Q: What is the target, and where does the binder sit?

A: It is a carrier domain-containing protein from Streptomyces. The site is mostly helical, with exposed hydrophobic side chains bordered by charged ones. All structures and outcomes here are model predictions, not laboratory measurements.

Q: The target sequence is MNPPPKQNQAALAPHLQERLHRLLDREFEWNGTVTEEDDRPLLNLPGVDSLGLLRAMTCIQKEFSVAFSDEELFDLRTVGDLRALLAAKAGSGP

The starting minibinder, our first reference, is HPLSEETRRAIIARLERLIPIFTQLEIRQIAAESGRPLTEEERRAIYERIREHHREVIETILEILQ

Predicted structure:
């Protein structure tokens, strides 16, 4: 069973995905122990609660020089949702 | 340079709108993980924690944006 290939329409460039991971790892002090799967709910990640997530979204917007609208934030549920949103704002690229 | 007063107020107003939404998402996620609806007492405890700490988080966010 092969994993599905990454889709180019919403795929976050690998170097941006690595930067996003390092940012979250640092913010929530995971020390490299967390595996982020696309289907995993953001609020299921260790140490992440509603207020922490809001703080993390601010850090992401600053780190990547992007702005997320209220509607875009309302629709975020999973790690995959966040990756897709960032790809749309910071550039999806081959 | 410090944020203008107008920008500061806009950020705060936005966070005040977003906090209740994210709180509801947190409640739903905790219920899903526990396999049952949260009791009234459990929900109240979450809202009280959010109320107690939301100003601190807002201040931290303003510092990040400074």

What happens with R14Y, R17Y, V57A and L65F? Both first-helix arginines form salt bridges with target D70, and R14 hydrogen-bonds to the target's F68 backbone. On the second helix, V57 touches target L51, and L65 touches T58.

A: This mutant underperforms badly in silico, with no reliable pose. Losing both salt bridges is a plausible cause, though four simultaneous substitutions leave that uncertain.

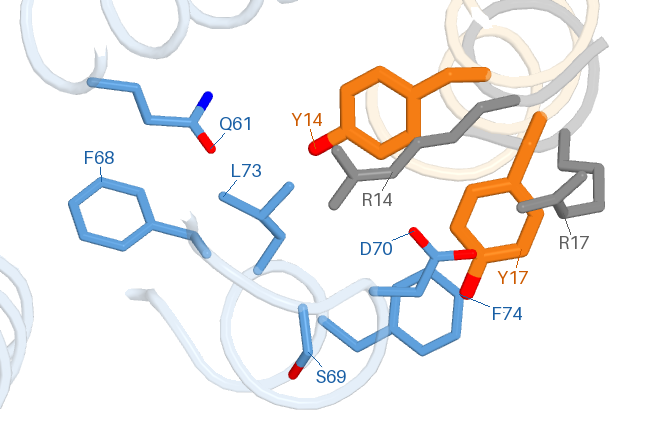
R14Y and R17Y, overlaid on the reference pose near target F68 and D70, with old side chains gray, new ones orange and target residues blue. Each close-up shows one of several predicted models, with close polar atoms joined by dashes; the description keeps to bonds found in a majority of the models.

Q: And R14H with I61Q? R14 holds target D70 and F68, while I61 packs against target R55 and T58.

A: It is predicted to bind far more weakly. Q61 keeps that packing and hydrogen-bonds to target T58 and the L54 backbone, but H14 makes no lasting contact. Histidine is probably too short and too weakly charged to replace arginine.

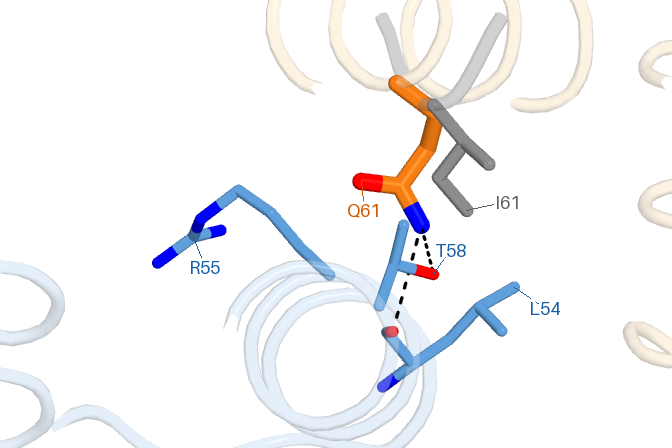
I61Q beside target L54, R55 and T58.

Q: What about L18W, I21Y, E26F and R49H? On the target, L18 touches L54, D70 and F74; I21 touches F74; E26 hydrogen-bonds to S50; and R49 pairs with D49.

A: Predicted binding is much weaker. W18 and Y21 add hydrogen bonds, including to target D70 and R77 respectively. However, F26 loses the S50 bonds and H49 the salt bridge, which may outweigh those gains.

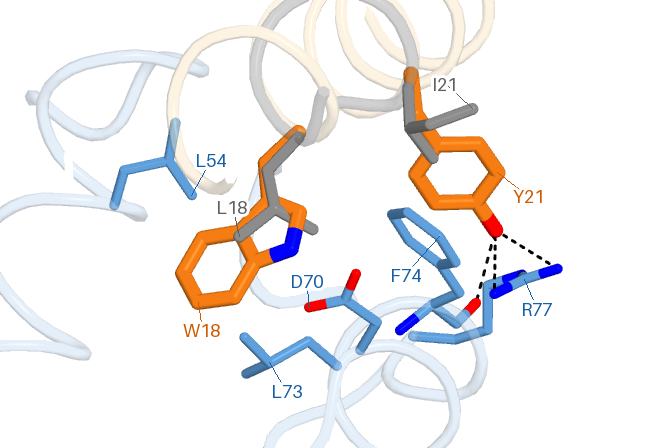
L18W and I21Y near target D70, F74 and R77.

Q: E33 hydrogen-bonds to target N44, and I61 rests on target R55 and T58. How do E33F and I61Y fare?

A: They underperform by a wide margin in silico. F33 packs against target P41, L43 and N44, while Y61 trades its old partners for target L54. The first helix also loses packing, so the ring at 61 may disturb the fit.

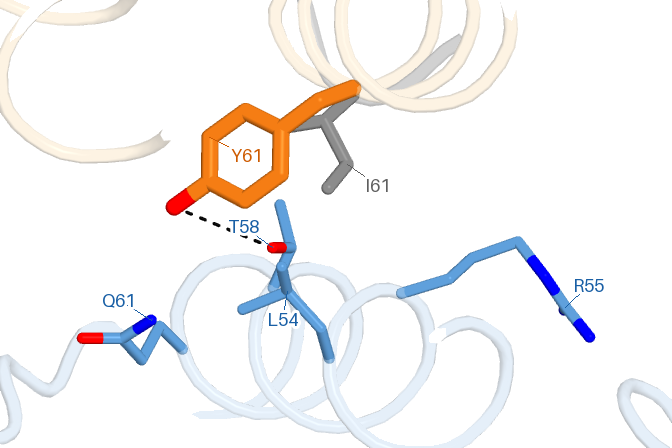
I61Y near target L54, R55 and T58.

Q: Suppose E26D and I61V shorten the side chains meeting target S50 and target R55 and T58, respectively?

A: The mutant is predicted to bind much more weakly. D26 still hydrogen-bonds to target S50, but V61 reaches only T58, and binder I19 and F22 each lose a leucine contact. Shorter side chains may loosen the packing.

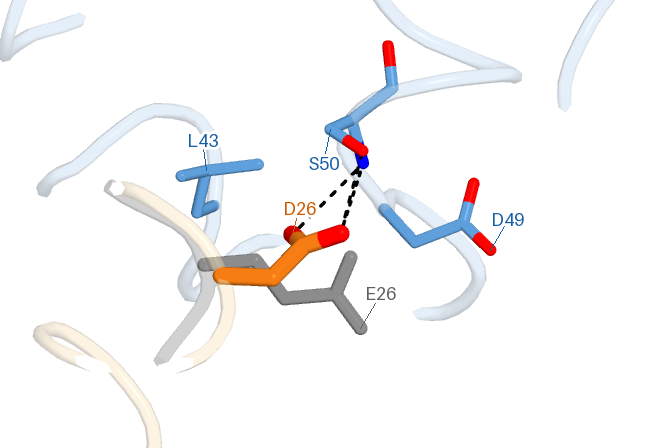
E26D beside target L43, D49 and S50.

Q: What of R14Y, F22T, T23Q and L65N? R14 pairs with target D70; F22 nestles among target S50, L53, L54 and L73; T23 grazes target S50; and L65 touches target T58.

A: It underperforms heavily in silico, and no dependable pose emerges. Removing both a salt bridge and a central aromatic ring is probably costly.

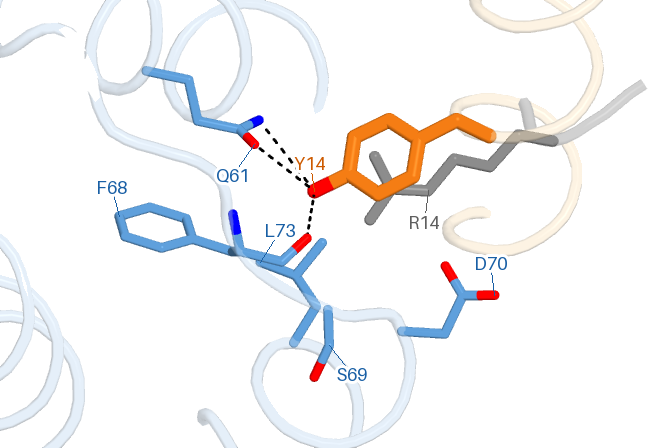
R14Y near target F68, D70 and L73.

Q: And L18G with L65E, where the leucines cover target L54, D70 and F74, and target T58, respectively?

A: Binding is predicted to be far weaker. G18 has no stable contact, and E65 only brushes target T58 and K62. Glycine likely leaves a gap and may destabilize the helix.

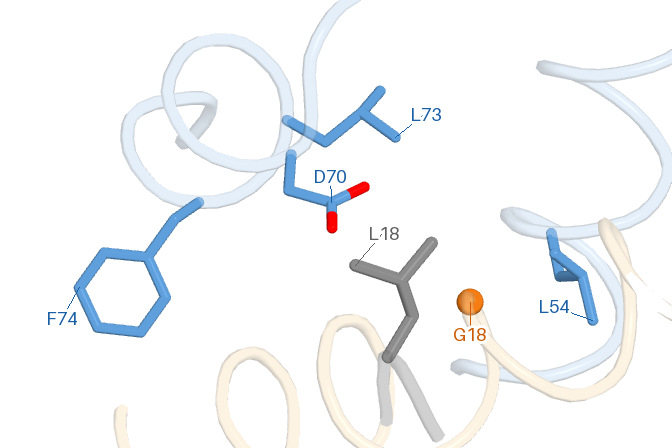
L18G facing target L54, D70 and F74.

Q: What do E26N and E33M do? E26 hydrogen-bonds to target S50 near the like-charged D49, and E33 to target N44.

A: The mutant performs about the same in silico, so the reference stays. N26 keeps the bond to the target's S50 backbone, binder T23 gains one to S50, and M33 packs against target N44. Neither negative charge appears essential.

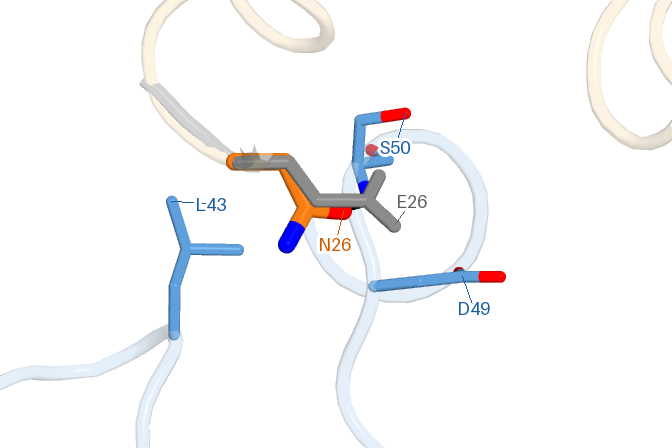
E26N beside target L43, D49 and S50.

Q: How about F22E and E26L, replacing the ring among target L53, L54 and L73 and the hydrogen bonds to target S50?

A: The pair underperforms severely in silico, without a trustworthy pose. Burying a charge among leucines is likely unfavorable, and L26 has no side-chain group for hydrogen bonding.

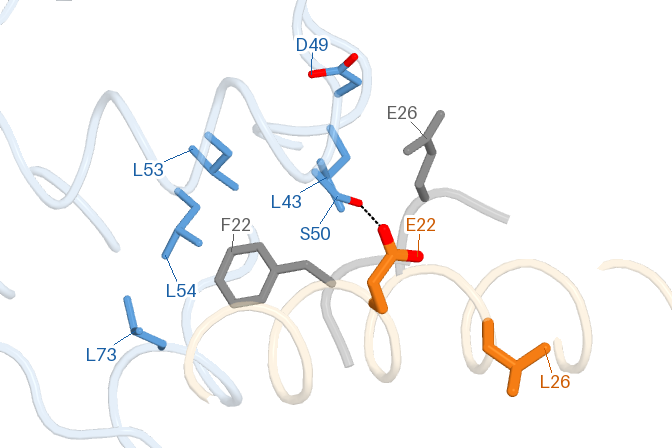
F22E and E26L near target S50, L53, L54 and L73.

Q: What follows from R14F and I61V, at the contacts with target D70 and F68, and target R55 and T58?

A: Much weaker binding is predicted. V61 keeps its partners, while F14 settles against target M57, Q61 and L73. That packing apparently cannot make up for the lost polar bonds.

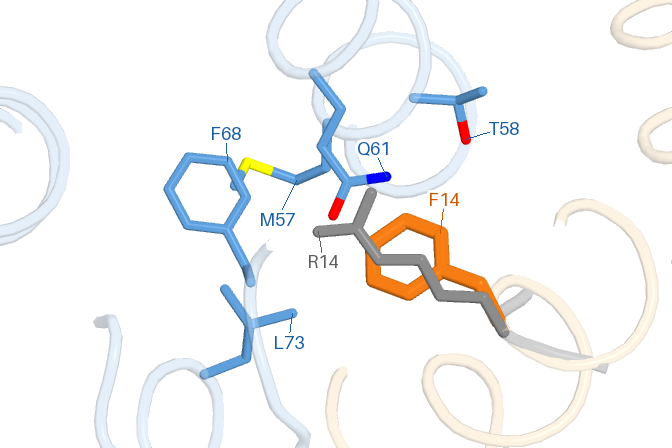
R14F near target M57, Q61 and L73, with the old binder overlaid on the new pose.

Q: H54 grazes target L51, and V57 packs against it. What about H54F and V57L?

A: This mutant falls far short in silico and yields no convincing pose. Two bulkier side chains may crowd target L51.

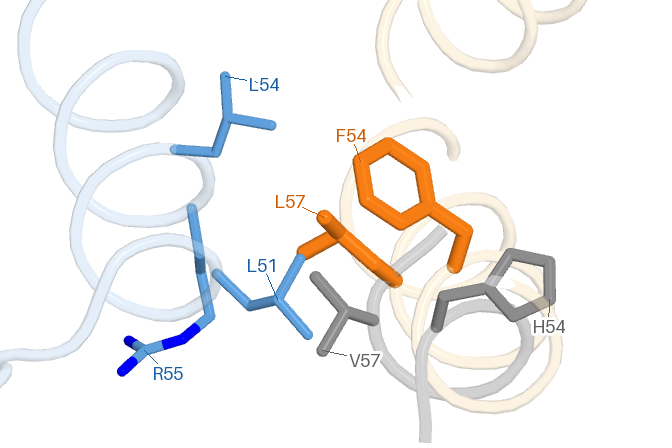
V57L and H54F around target L51, L54 and R55.

Q: And L18F with H54A? L18 lies against target L54, D70 and F74, while H54 skims target L51.

A: It is predicted to bind more tightly and becomes the reference. F18 packs against target D70 and L73, and A54 still only skims target L51. The ring may fill its space better, or alanine may favor the helix; their effects cannot be separated.

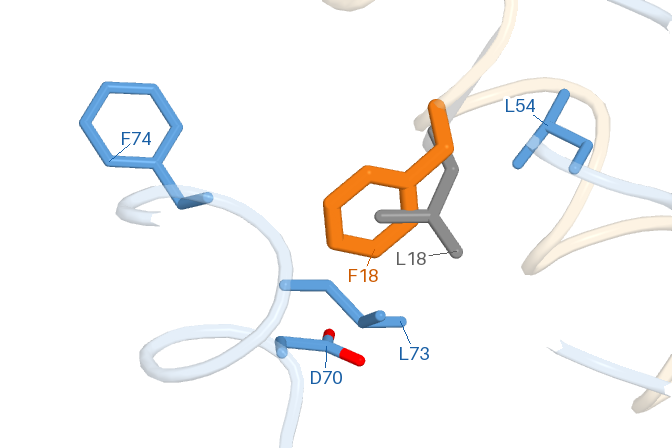
L18F among target L54, D70, L73 and F74.

Q: What about R9A, L15S, I21H and R28E? In this reference, R9 and R28 lack steady contacts, L15 brushes target L54, and I21 touches target F74.

A: The mutant outperforms the reference in silico and replaces it, carrying F18 and A54 along. H21 keeps its packing and adds a hydrogen bond to the target's F74 backbone, which may help. A9 and E28 make no steady contact and S15 hardly any, so contacts do not reveal their contribution.

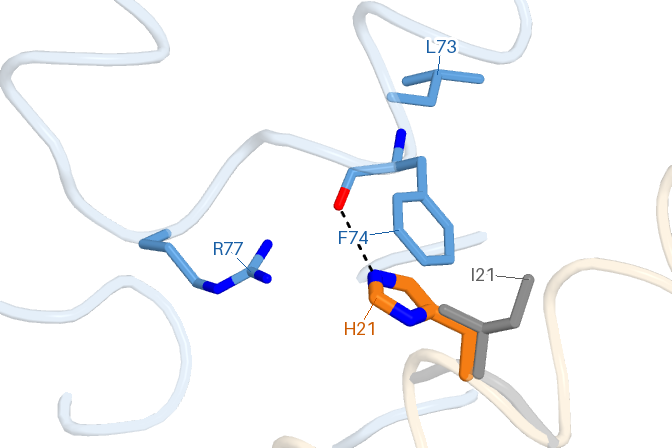
I21H near target L73, F74 and R77.

Q: How do F18L, I50V, V57T and I61V fare? On the target, F18 now touches D70, L73 and F74; I50 and V57 touch L51; and I61 touches L54, R55 and T58.

A: They are predicted to bind far more weakly. L18 loses target F74, T57 shifts to target R55, and V61 loses target L54. V50 keeps target L51, but binder I19 loses both its leucine partners, suggesting poorer hydrophobic packing.

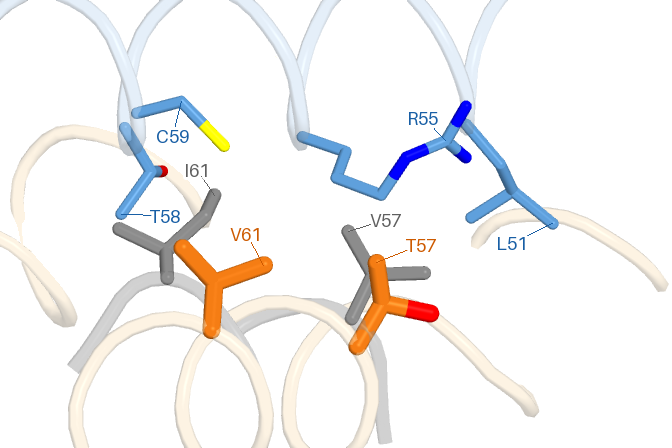
I61V and V57T near target L51, R55 and T58, with the old binder overlaid on the new pose.

Q: And R14F with I61T, where R14 holds target D70 and F68, and I61 spans target L54, R55 and T58?

A: This underperforms in silico. F14 packs against target L54 and L73, T61 loses target L54, and binder I64 loses its backbone hydrogen bond to target K62. Again, new packing seems not to replace polar bonds.

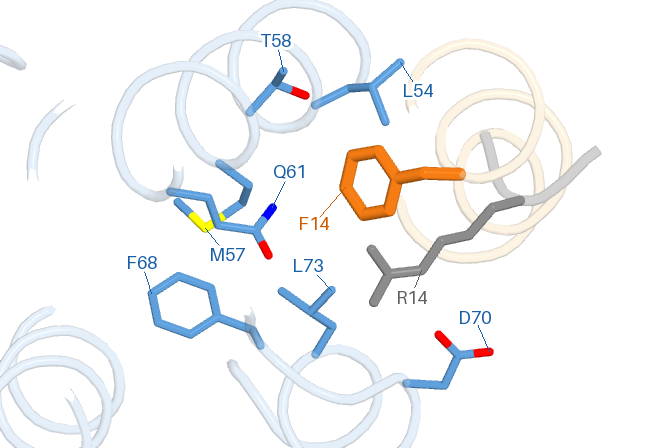
R14F near target L54, D70 and L73.

Q: What about R14K, A54L, T60R and L65N? On the target, R14 engages D70 and F68, A54 grazes L51, T60 touches R55, and L65 touches T58.

A: Predicted binding is far weaker. K14 keeps the salt bridge but loses the backbone bond, and L54 packs against target L51. R60 and N65 make only glancing contacts. Charge alone may not suffice at 14, and R60 may repel target R55.

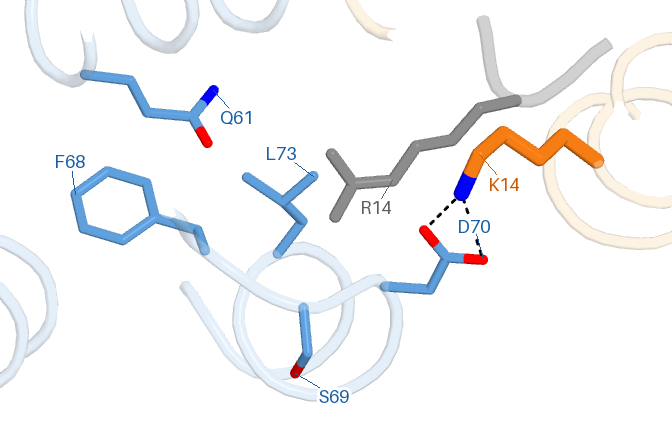
R14K near target F68 and D70.

Q: Which design is best overall?

A: The one carrying R9A, L15S, L18F, I21H, R28E and H54A, which outperforms the start in silico and has a confidently predicted interface: HPLSEETRAAIIARSERFIPHFTQLEIEQIAAESGRPLTEEERRAIYERIREHAREVIETILEILQ

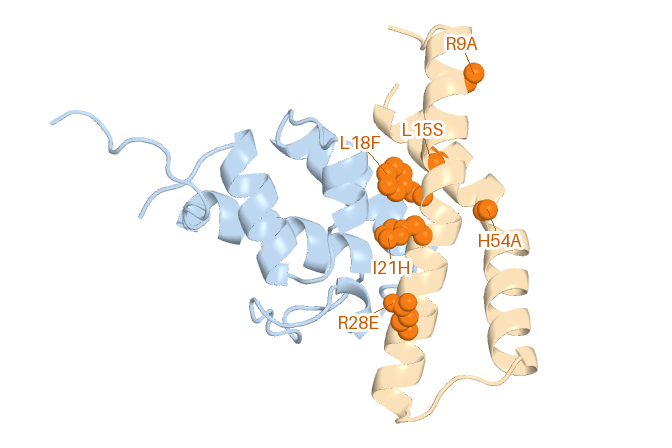
The final complex, with the target pale blue, the binder pale orange and substituted side chains as orange spheres.

Q: What does this target want from a binder?

A: The predictions favor a hydrophobic center with polar edges, though no substitution appears alone. The binder's F18, I19 and F22 cover the target's leucines and F74, while I50, V57, I61 and L65 follow target L51 through T58.

At the edges, they favor arginines at 14 and 17 for target D70, R49 for target D49, H21 for the target's F74 backbone, and glutamate or asparagine at 26 for target S50. Small alanine suits position 54.

They disfavor glycine at 18, polar residues at 22 and large hydrophobic ones at 54. Every mutant replacing R14, V57, I61 or L65 is predicted to bind more weakly.